# Fitting a minibinder to a polar site on a DUF6471 domain

A surface rich in arginine, lysine and asparagine poses an awkward chemical problem: its side chains are already well served by water, and a binder has to replace the hydrogen bonds it displaces. This site, on a DUF6471 domain-containing protein from Erythrobacteraceae, also included some acidic and nonpolar residues.

Target sequence: MANDEKVWEALAKNTLRAAMMQRGVSYAVLAERLEEIGVRDNEVNLRNKVARGRFTAVFLMQCLKALDAEWIHIPGSLDEATGKQGAQHLAKKSRTPD

Starting minibinder, 77 residues: SDEMEAHLNYMAEANAKLYLEAKKAGDDKKAQSTLDFGVRSFVEDELIDMGTDDPELAKQLASLFRERFKEKVAELQ

Folding the sequences together gives this model.
Amino acid sequence: MANDEKVWEALAKNTLRAAMMQRGVSYAVLAERLEEIGVRDNEVNLRNKVARGRFTAVFLMQCLKALDAEWIHIPGSLDEATGKQGAQHLAKKSRTPD
Amino acid sequence: SDEMEAHLNYMAEANAKLYLEAKKAGDDKKAQSTLDFGVRSFVEDELIDMGTDDPELAKQLASLFRERFKEKVAELQ
């Protein structure tokens, strides 16, 4: 089993989940917004697809449009991406530079 | 594989619960669409994992999901 793939899957998952959390959007609301742009699914399947971290770039774009997102944060290290050290992960979150 | 079996069980059970909630609420249209969405999502994800678009494999995966879904619905009742 390729551990490197799991790290990249965690990055994809956590990046999209963070975008949802920053905007206060649940999977139920995400499903509603996706339907408005013609992407039909339910919150159970969306939660699973995001959790697996193997979603397509197309799916990611659809989610970002549904979130009204103009930007996303991509963690600067793989430790941050995997959430291996949650408190350390939060402490390492970069501050907005000037 | 063991990963596919775990994915199948998780998705079938999660969608079975959503189906039963819709039936209890009297929302037959949502209950009906729950199976269709679950089949599509499971098959899409497994084909991506396998790196193929083989339509016969898609049919086999769909049948597998539908059968497991029925089993999970029965277990939860």
């Amino acid at each position: 089993m390729a551990n490197d793939e799991k790290v990249w899957e965690a990055l994809a998952k956590n990046t999209l989940r963070a975008a949802m959390m920053q905007r206060g959007v649940s999977y139920a609301v995400l499903a509603e917004r996706l339907e408005e742009i013609g992407v039909r699914d339910n919150e159970v399947n969306l939660r699973n697809k995001v959790a697996r971290g193997r979603f397509t770039a197309v799916f990611l774009m659809q989610c970002l449009k549904a979130l009204d997102a103009e930007w996303i944060h991509i963690p600067g290290s793989l430790d941050e991406a995997t959430g291996k050290q949650g408190a350390q992960h939060l402490a390492k979150k970069s501050r907005t530079p000037d | 594989s063991d990963e596919m079996e775990a994915h199948l069980n998780y998705m079938a059970e999660a969608n079975a619960k959503l189906y039963l909630e819709a039936k209890k609420a009297g929302d037959d249209k949502k209950a009906q669409s729950t199976l269709d969405f679950g089949v599509r999502s499971f098959v899409e994800d497994e084909l991506i994992d396998m790196g193929t678009d083989d339509p016969e494999l898609a049919k086999q995966l769909a049948s597998l999901f539908r059968e497991r879904f029925k089993e999970k619905v029965a277990e939860l009742q």

All structures were modelled, and every effect on binding was judged from a computer prediction of the interface, with nothing measured.

The binder met the target with two helices. Helix 1 lay against target N42, V44, N45 and N48, while helix 2 ran from the loop holding target R40 and D41 to target K49, R52 and R54. Each mutant was built on, and compared with, the best design so far, called the reference.

## 1. H7N+M11L+R40Q

This mutant scored below the reference. Binder H7 had hydrogen-bonded to target N48 and rested against R52, M11 had lain across target N45 and N48, and binder R40 had hydrogen-bonded to the backbone of the target's own R40. All three replacements had less reach, which may have mattered, but the mutant could not be placed reliably and no edit could be singled out.

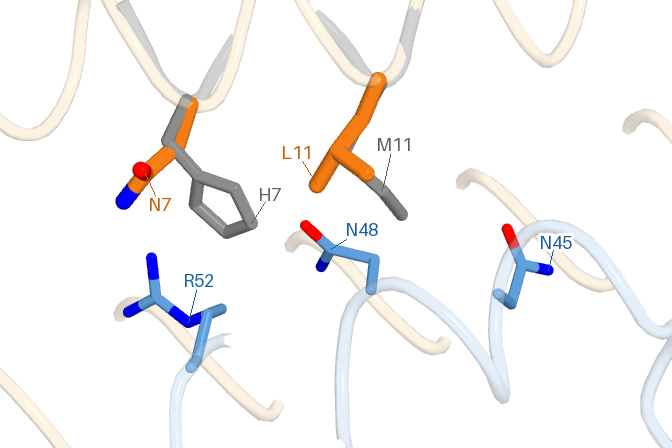
M11L and H7N overlaid on the reference pose, with old side chains in gray, new ones in orange and target N45, N48 and R52 in blue. Throughout, dashed lines are the polar contacts of just the one model drawn; only those that persist from model to model count as bonds in the text.

## 2. N15W

With N15W, computed binding went down sharply. The binder's small helix 1 amide had hydrogen-bonded to target N45, and the mutant had no dependable pose. An indole probably could neither fit that space nor reproduce the bond.

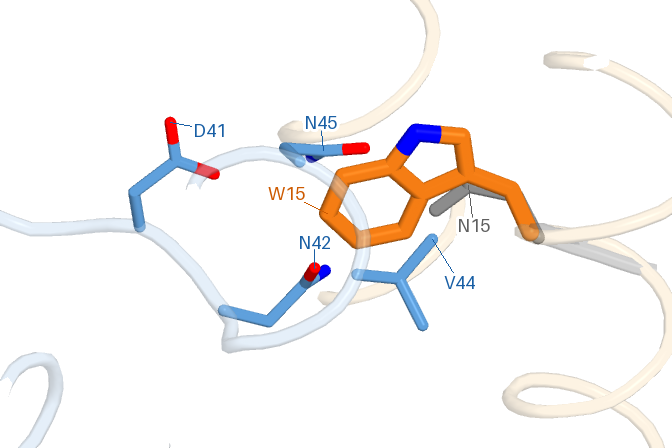
N15W overlaid on the reference pose, beside target D41, N42, V44 and N45.

## 3. E3D+R40K+D45Y

These edits were predicted to weaken binding greatly. Binder E3 had only grazed target R54, binder R40 had bonded to the target backbone, and D45 had formed salt bridges with target K49 and R52. Removing that acid was a plausible cause, though three edits and an uncertain pose left the question open.

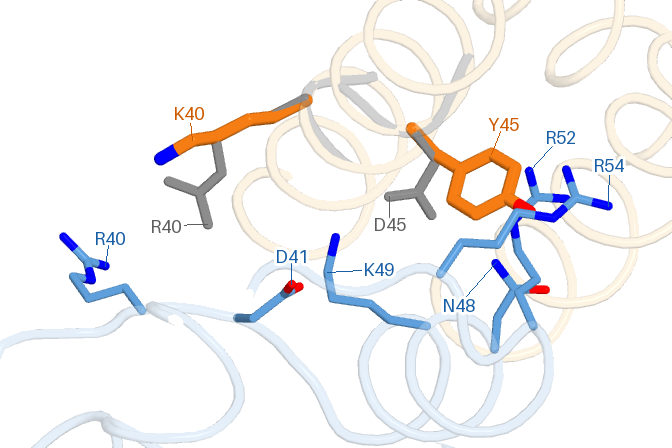
D45Y and R40K overlaid on the reference pose, near target R40, D41, N48, K49, R52 and R54.

## 4. D45L

On its own, D45L scored far below the reference, and no convincing complex emerged. Leucine was close to aspartate in shape but offered target K49 and R52 no charge, suggesting that this helix 2 position needed to do more than fill space.

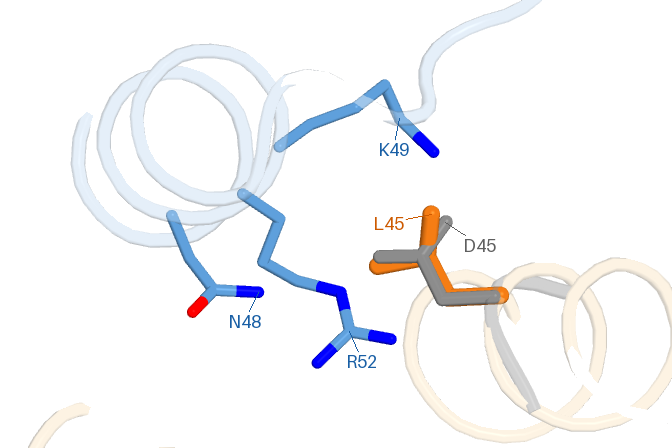
D45L overlaid on the reference pose, facing target N48, K49 and R52.

## 5. E3R+M11N+N15T

This helix 1 combination was expected to reduce affinity severely. It put a positive charge where binder E3 had brushed target R54, shortened the methionine covering target N45 and N48, and removed the amide bonded to N45. Any of these could have hurt, and the modelled placement was too doubtful to say which.

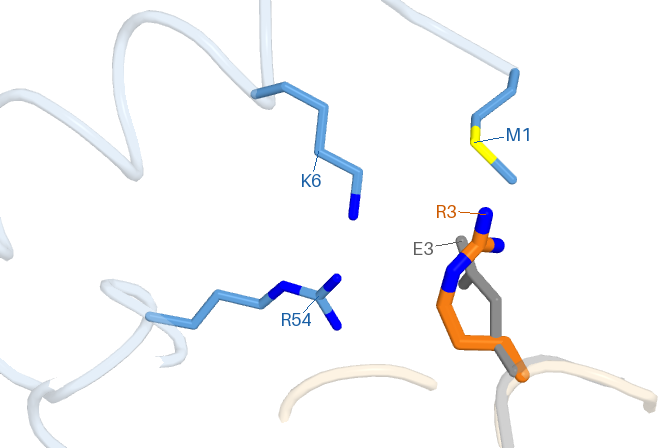
E3R overlaid on the reference pose, near target M1, K6 and R54.

## 6. S41A

Computed binding fell steeply with S41A. Binder S41, on helix 2, had sat against target N45, and the mutant lacked a trustworthy pose. Since only a hydroxyl was removed, a polar group seemed to matter here, although the reference showed no hydrogen bond from it to the target to explain so large a loss.

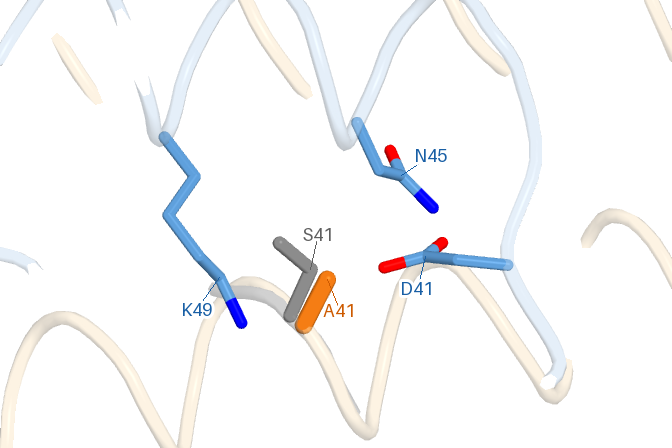
S41A beside target D41, N45 and K49.

## 7. S33R

S33R was predicted to strengthen binding and became the reference. The serine, on binder helix 2, had made no consistent contact with the target. The arginine came close to target R40, a pairing of like charges that would normally repel, so the contacts did not account for the gain.

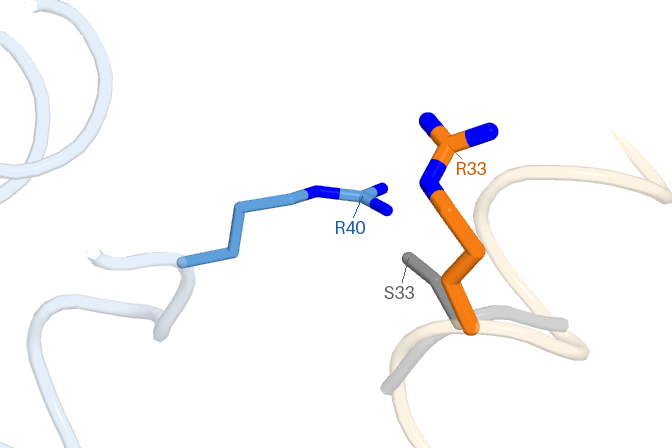
S33R and the nearby target R40.

## 8. E44P

The E44P mutant scored far below the reference and had no reliable pose. Binder E44 had formed a salt bridge with target K49 in the starting design, but by now scarcely reached it. The likelier problem was proline itself, which lacks a backbone NH and could have distorted helix 2 right beside D45.

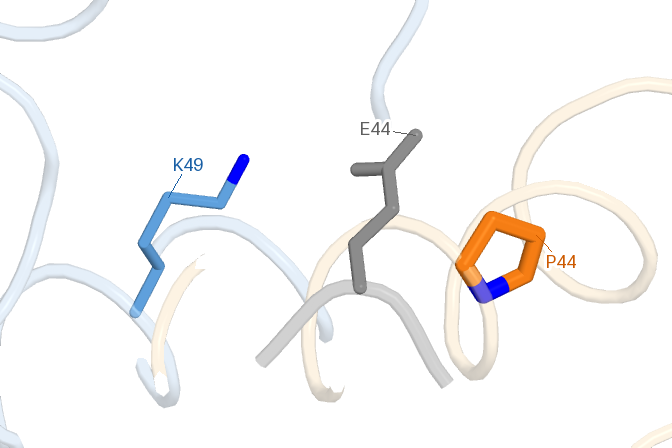
E44P next to target K49.

## 9. A14Y+G38P+E44N

Together, these were expected to reduce affinity greatly. Binder A14 had nestled against target V44, while G38 and E44 had only skimmed target N45 and K49, respectively. A bulky ring on helix 1 and a proline within helix 2 were both suspects, but the mutant could not be positioned with confidence and their effects were inseparable.

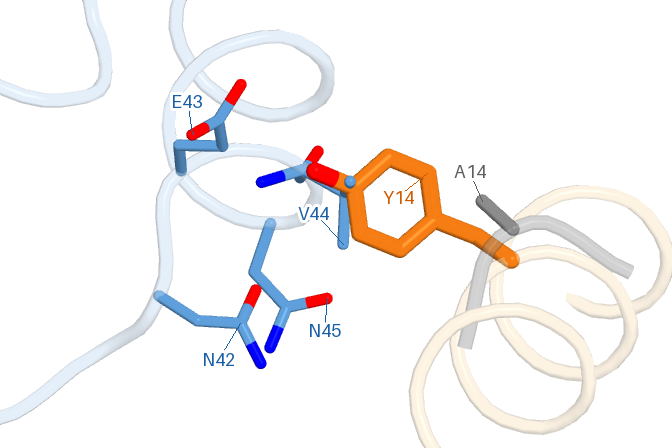
A14Y overlaid on the reference pose, against target N42, E43, V44 and N45.

## 10. Y10W

Y10W left computed binding essentially unchanged, and the reference kept its tyrosine. Tryptophan leaned on target N48 as before, while neighbouring binder M11 lost its contact with target N45. Either aromatic ring apparently served, with no net benefit from the larger one.

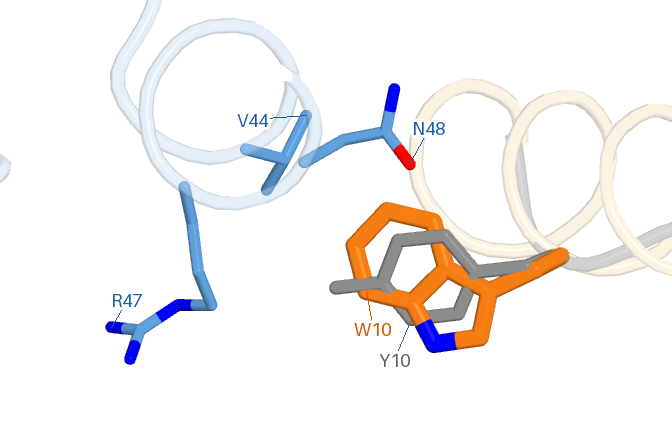
Y10W alongside target V44, R47 and N48.

## 11. F37L

Computed binding went up with F37L, which was carried forward. Leucine kept phenylalanine's packing against target R40 and D41, along with the backbone hydrogen bond to target N45. Binder R33, one helical turn away, now formed a salt bridge with target E35. The smaller side chain may have let this end of helix 2 settle more favorably.

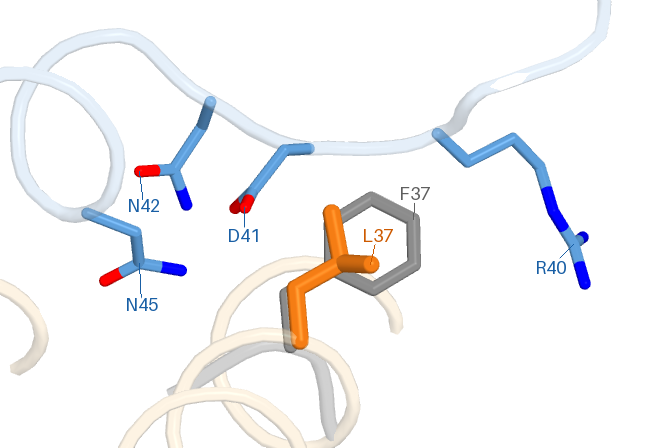
F37L among target R40, D41, N42 and N45.

## 12. D45N

D45N was predicted to weaken binding substantially. The aspartate's salt bridge with target K49 gave way to simple packing against R52. Binder E3 also lost a salt bridge it had by then formed with target R54, and M11 slipped off target N45. Asparagine preserved size and polarity, so this result, together with D45L, pointed to the negative charge as the essential feature.

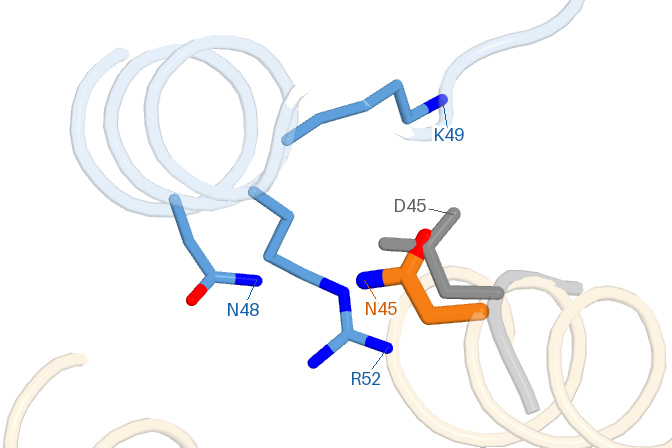
D45N facing target N48, K49 and R52.

## 13. R40I+E46W+I48M

This mutant scored well below the reference, a large drop. Binder I40 lost the arginine's bond to the target backbone, W46 remained as marginal to target R52 as the glutamate had been, and M48 gave up isoleucine's faint contact with target R54 and T56. Helix 1 loosened too, with E3, H7 and Y10 losing contacts to target R54, R52 and N48, respectively. The damage could not be assigned to one edit.

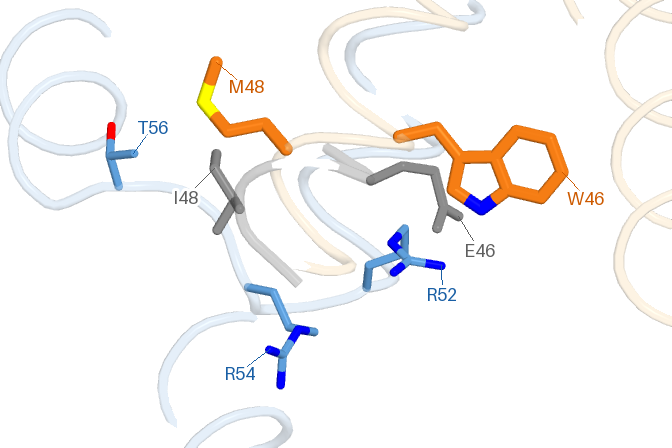
I48M and E46W near target R52, R54 and T56.

## 14. R40I

Alone, R40I was expected to reduce affinity. Isoleucine had no side-chain donor to replace the hydrogen bond to the backbone of target R40, and it made no lasting contact. The loss was smaller than in the preceding mutant, implying that E46W, I48M or both had added to it there.

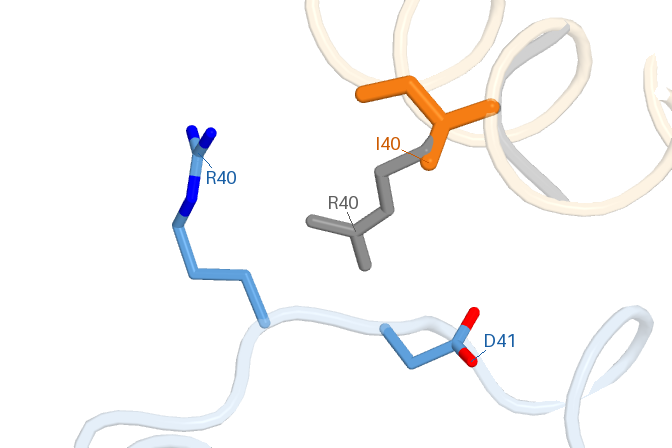
Binder R40I opposite target R40 and D41.

## 15. N15T+R33A+R40K

These edits sent computed binding sharply down, and the binder adopted a different pose. Binder N15 had been hydrogen-bonding to target N42 and N45, whereas T15 lay against target M21. A33 lost the salt bridge with target E35, and K40 did not keep the bond to the target backbone. Removing several polar anchors at once probably left too little to hold the original orientation.

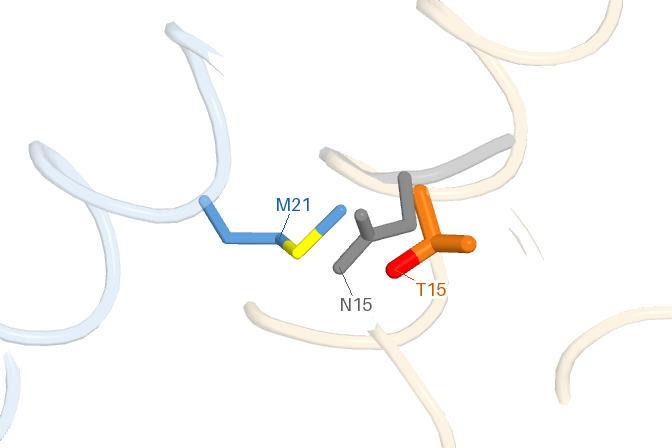
N15T beside target M21, with the old binder laid onto the new pose.

## 16. H7D+A14G+I48L

This mutant scored above the reference and replaced it. Binder D7 kept histidine's hydrogen bond to target N48 and turned packing against R52 into a salt bridge. L48 packed against target F55 and T56, where isoleucine had hardly touched the loop.

G14 largely withdrew from target V44, but binder Y10 gained contact with that valine, L18 reached target E43, and D45 added a backbone hydrogen bond with target R52. Better charge pairing, a better-placed leucine and a closer approach of helix 1 could each have helped, but none was tested alone.

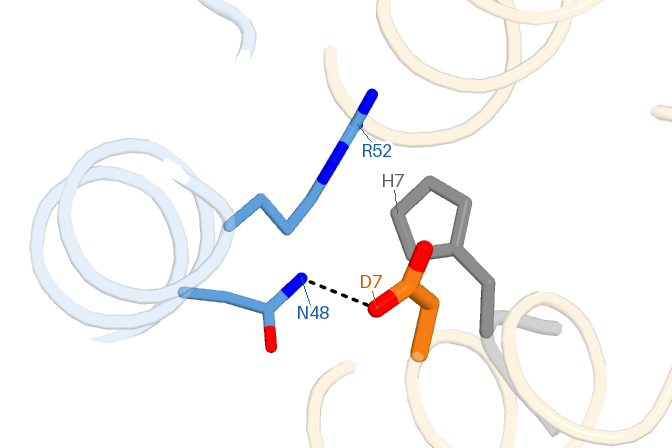
H7D with target N48 and R52.

## 17. Y10K+N15Q+L37V

These edits were predicted to weaken binding greatly. Binder K10 barely reached target N48 and lost tyrosine's packing on V44. Q15 bonded to target N42 but no longer to N45. V37 touched target D41 and N45, but lost leucine's packing on target R40 and the backbone hydrogen bond.

Helix 2 gained contacts, with binder R33 against target R40, binder R40 paired with target D41, and S41 hydrogen-bonded to target N45. These apparently could not offset the losses, which extended along helix 1: E3, D7 and M11 lost interactions with target K6, N48 and N45, respectively.

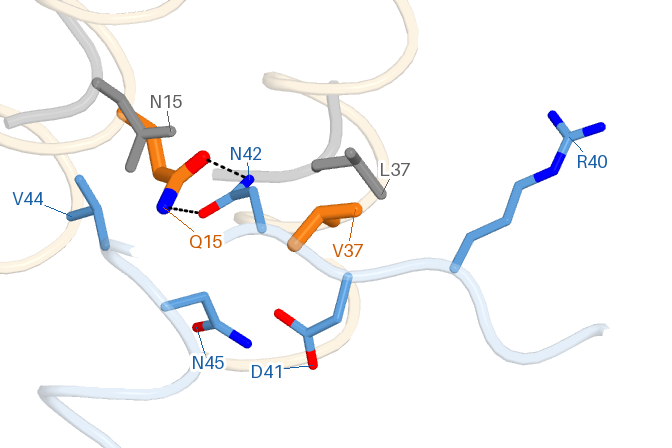
L37V and N15Q near target R40, D41, N42, V44 and N45.

## The best design and what this target wants

The best design was mutant 16, carrying H7D+A14G+S33R+F37L+I48L. It scored far above the start, with a confidently predicted interface.

Final sequence: SDEMEADLNYMAEGNAKLYLEAKKAGDDKKAQRTLDLGVRSFVEDELLDMGTDDPELAKQLASLFRERFKEKVAELQ

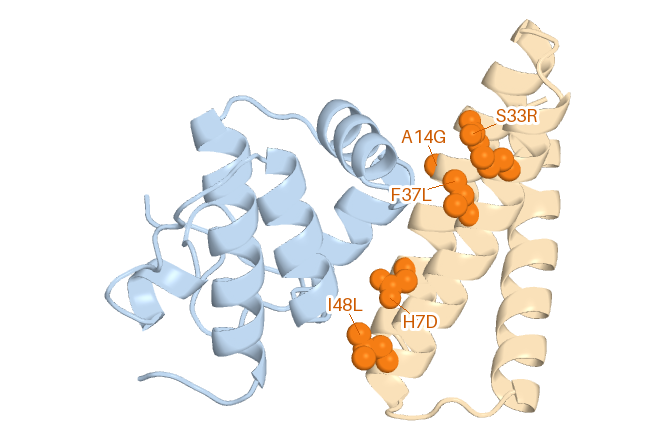
The final complex, with the target in pale blue, the binder in pale orange and side chains that differ from the start as orange spheres.

The predictions favored acids facing the target's basic patch. The firmest evidence was for binder D45, paired with target K49 and R52. Binder E3, D7 and D49 extended that network across target K6, R52 and R54, though their contributions were not isolated.

Around target N42 and N45, the models favored the small polar binder residues N15 and S41. Packing came from an aromatic ring at binder position 10, M11 and L18 on helix 1, L37 against the loop at target R40 and D41, and L48 against target F55 and T56. Arginine suited binder positions 33 and 40, where it reached target E35 and the target backbone, so charge was best matched locally.

The predictions argued against neutralizing binder D45, removing the S41 hydroxyl, putting bulk at position 15, trading binder R40 for a hydrophobic residue, or placing proline in the contacting stretch of helix 2.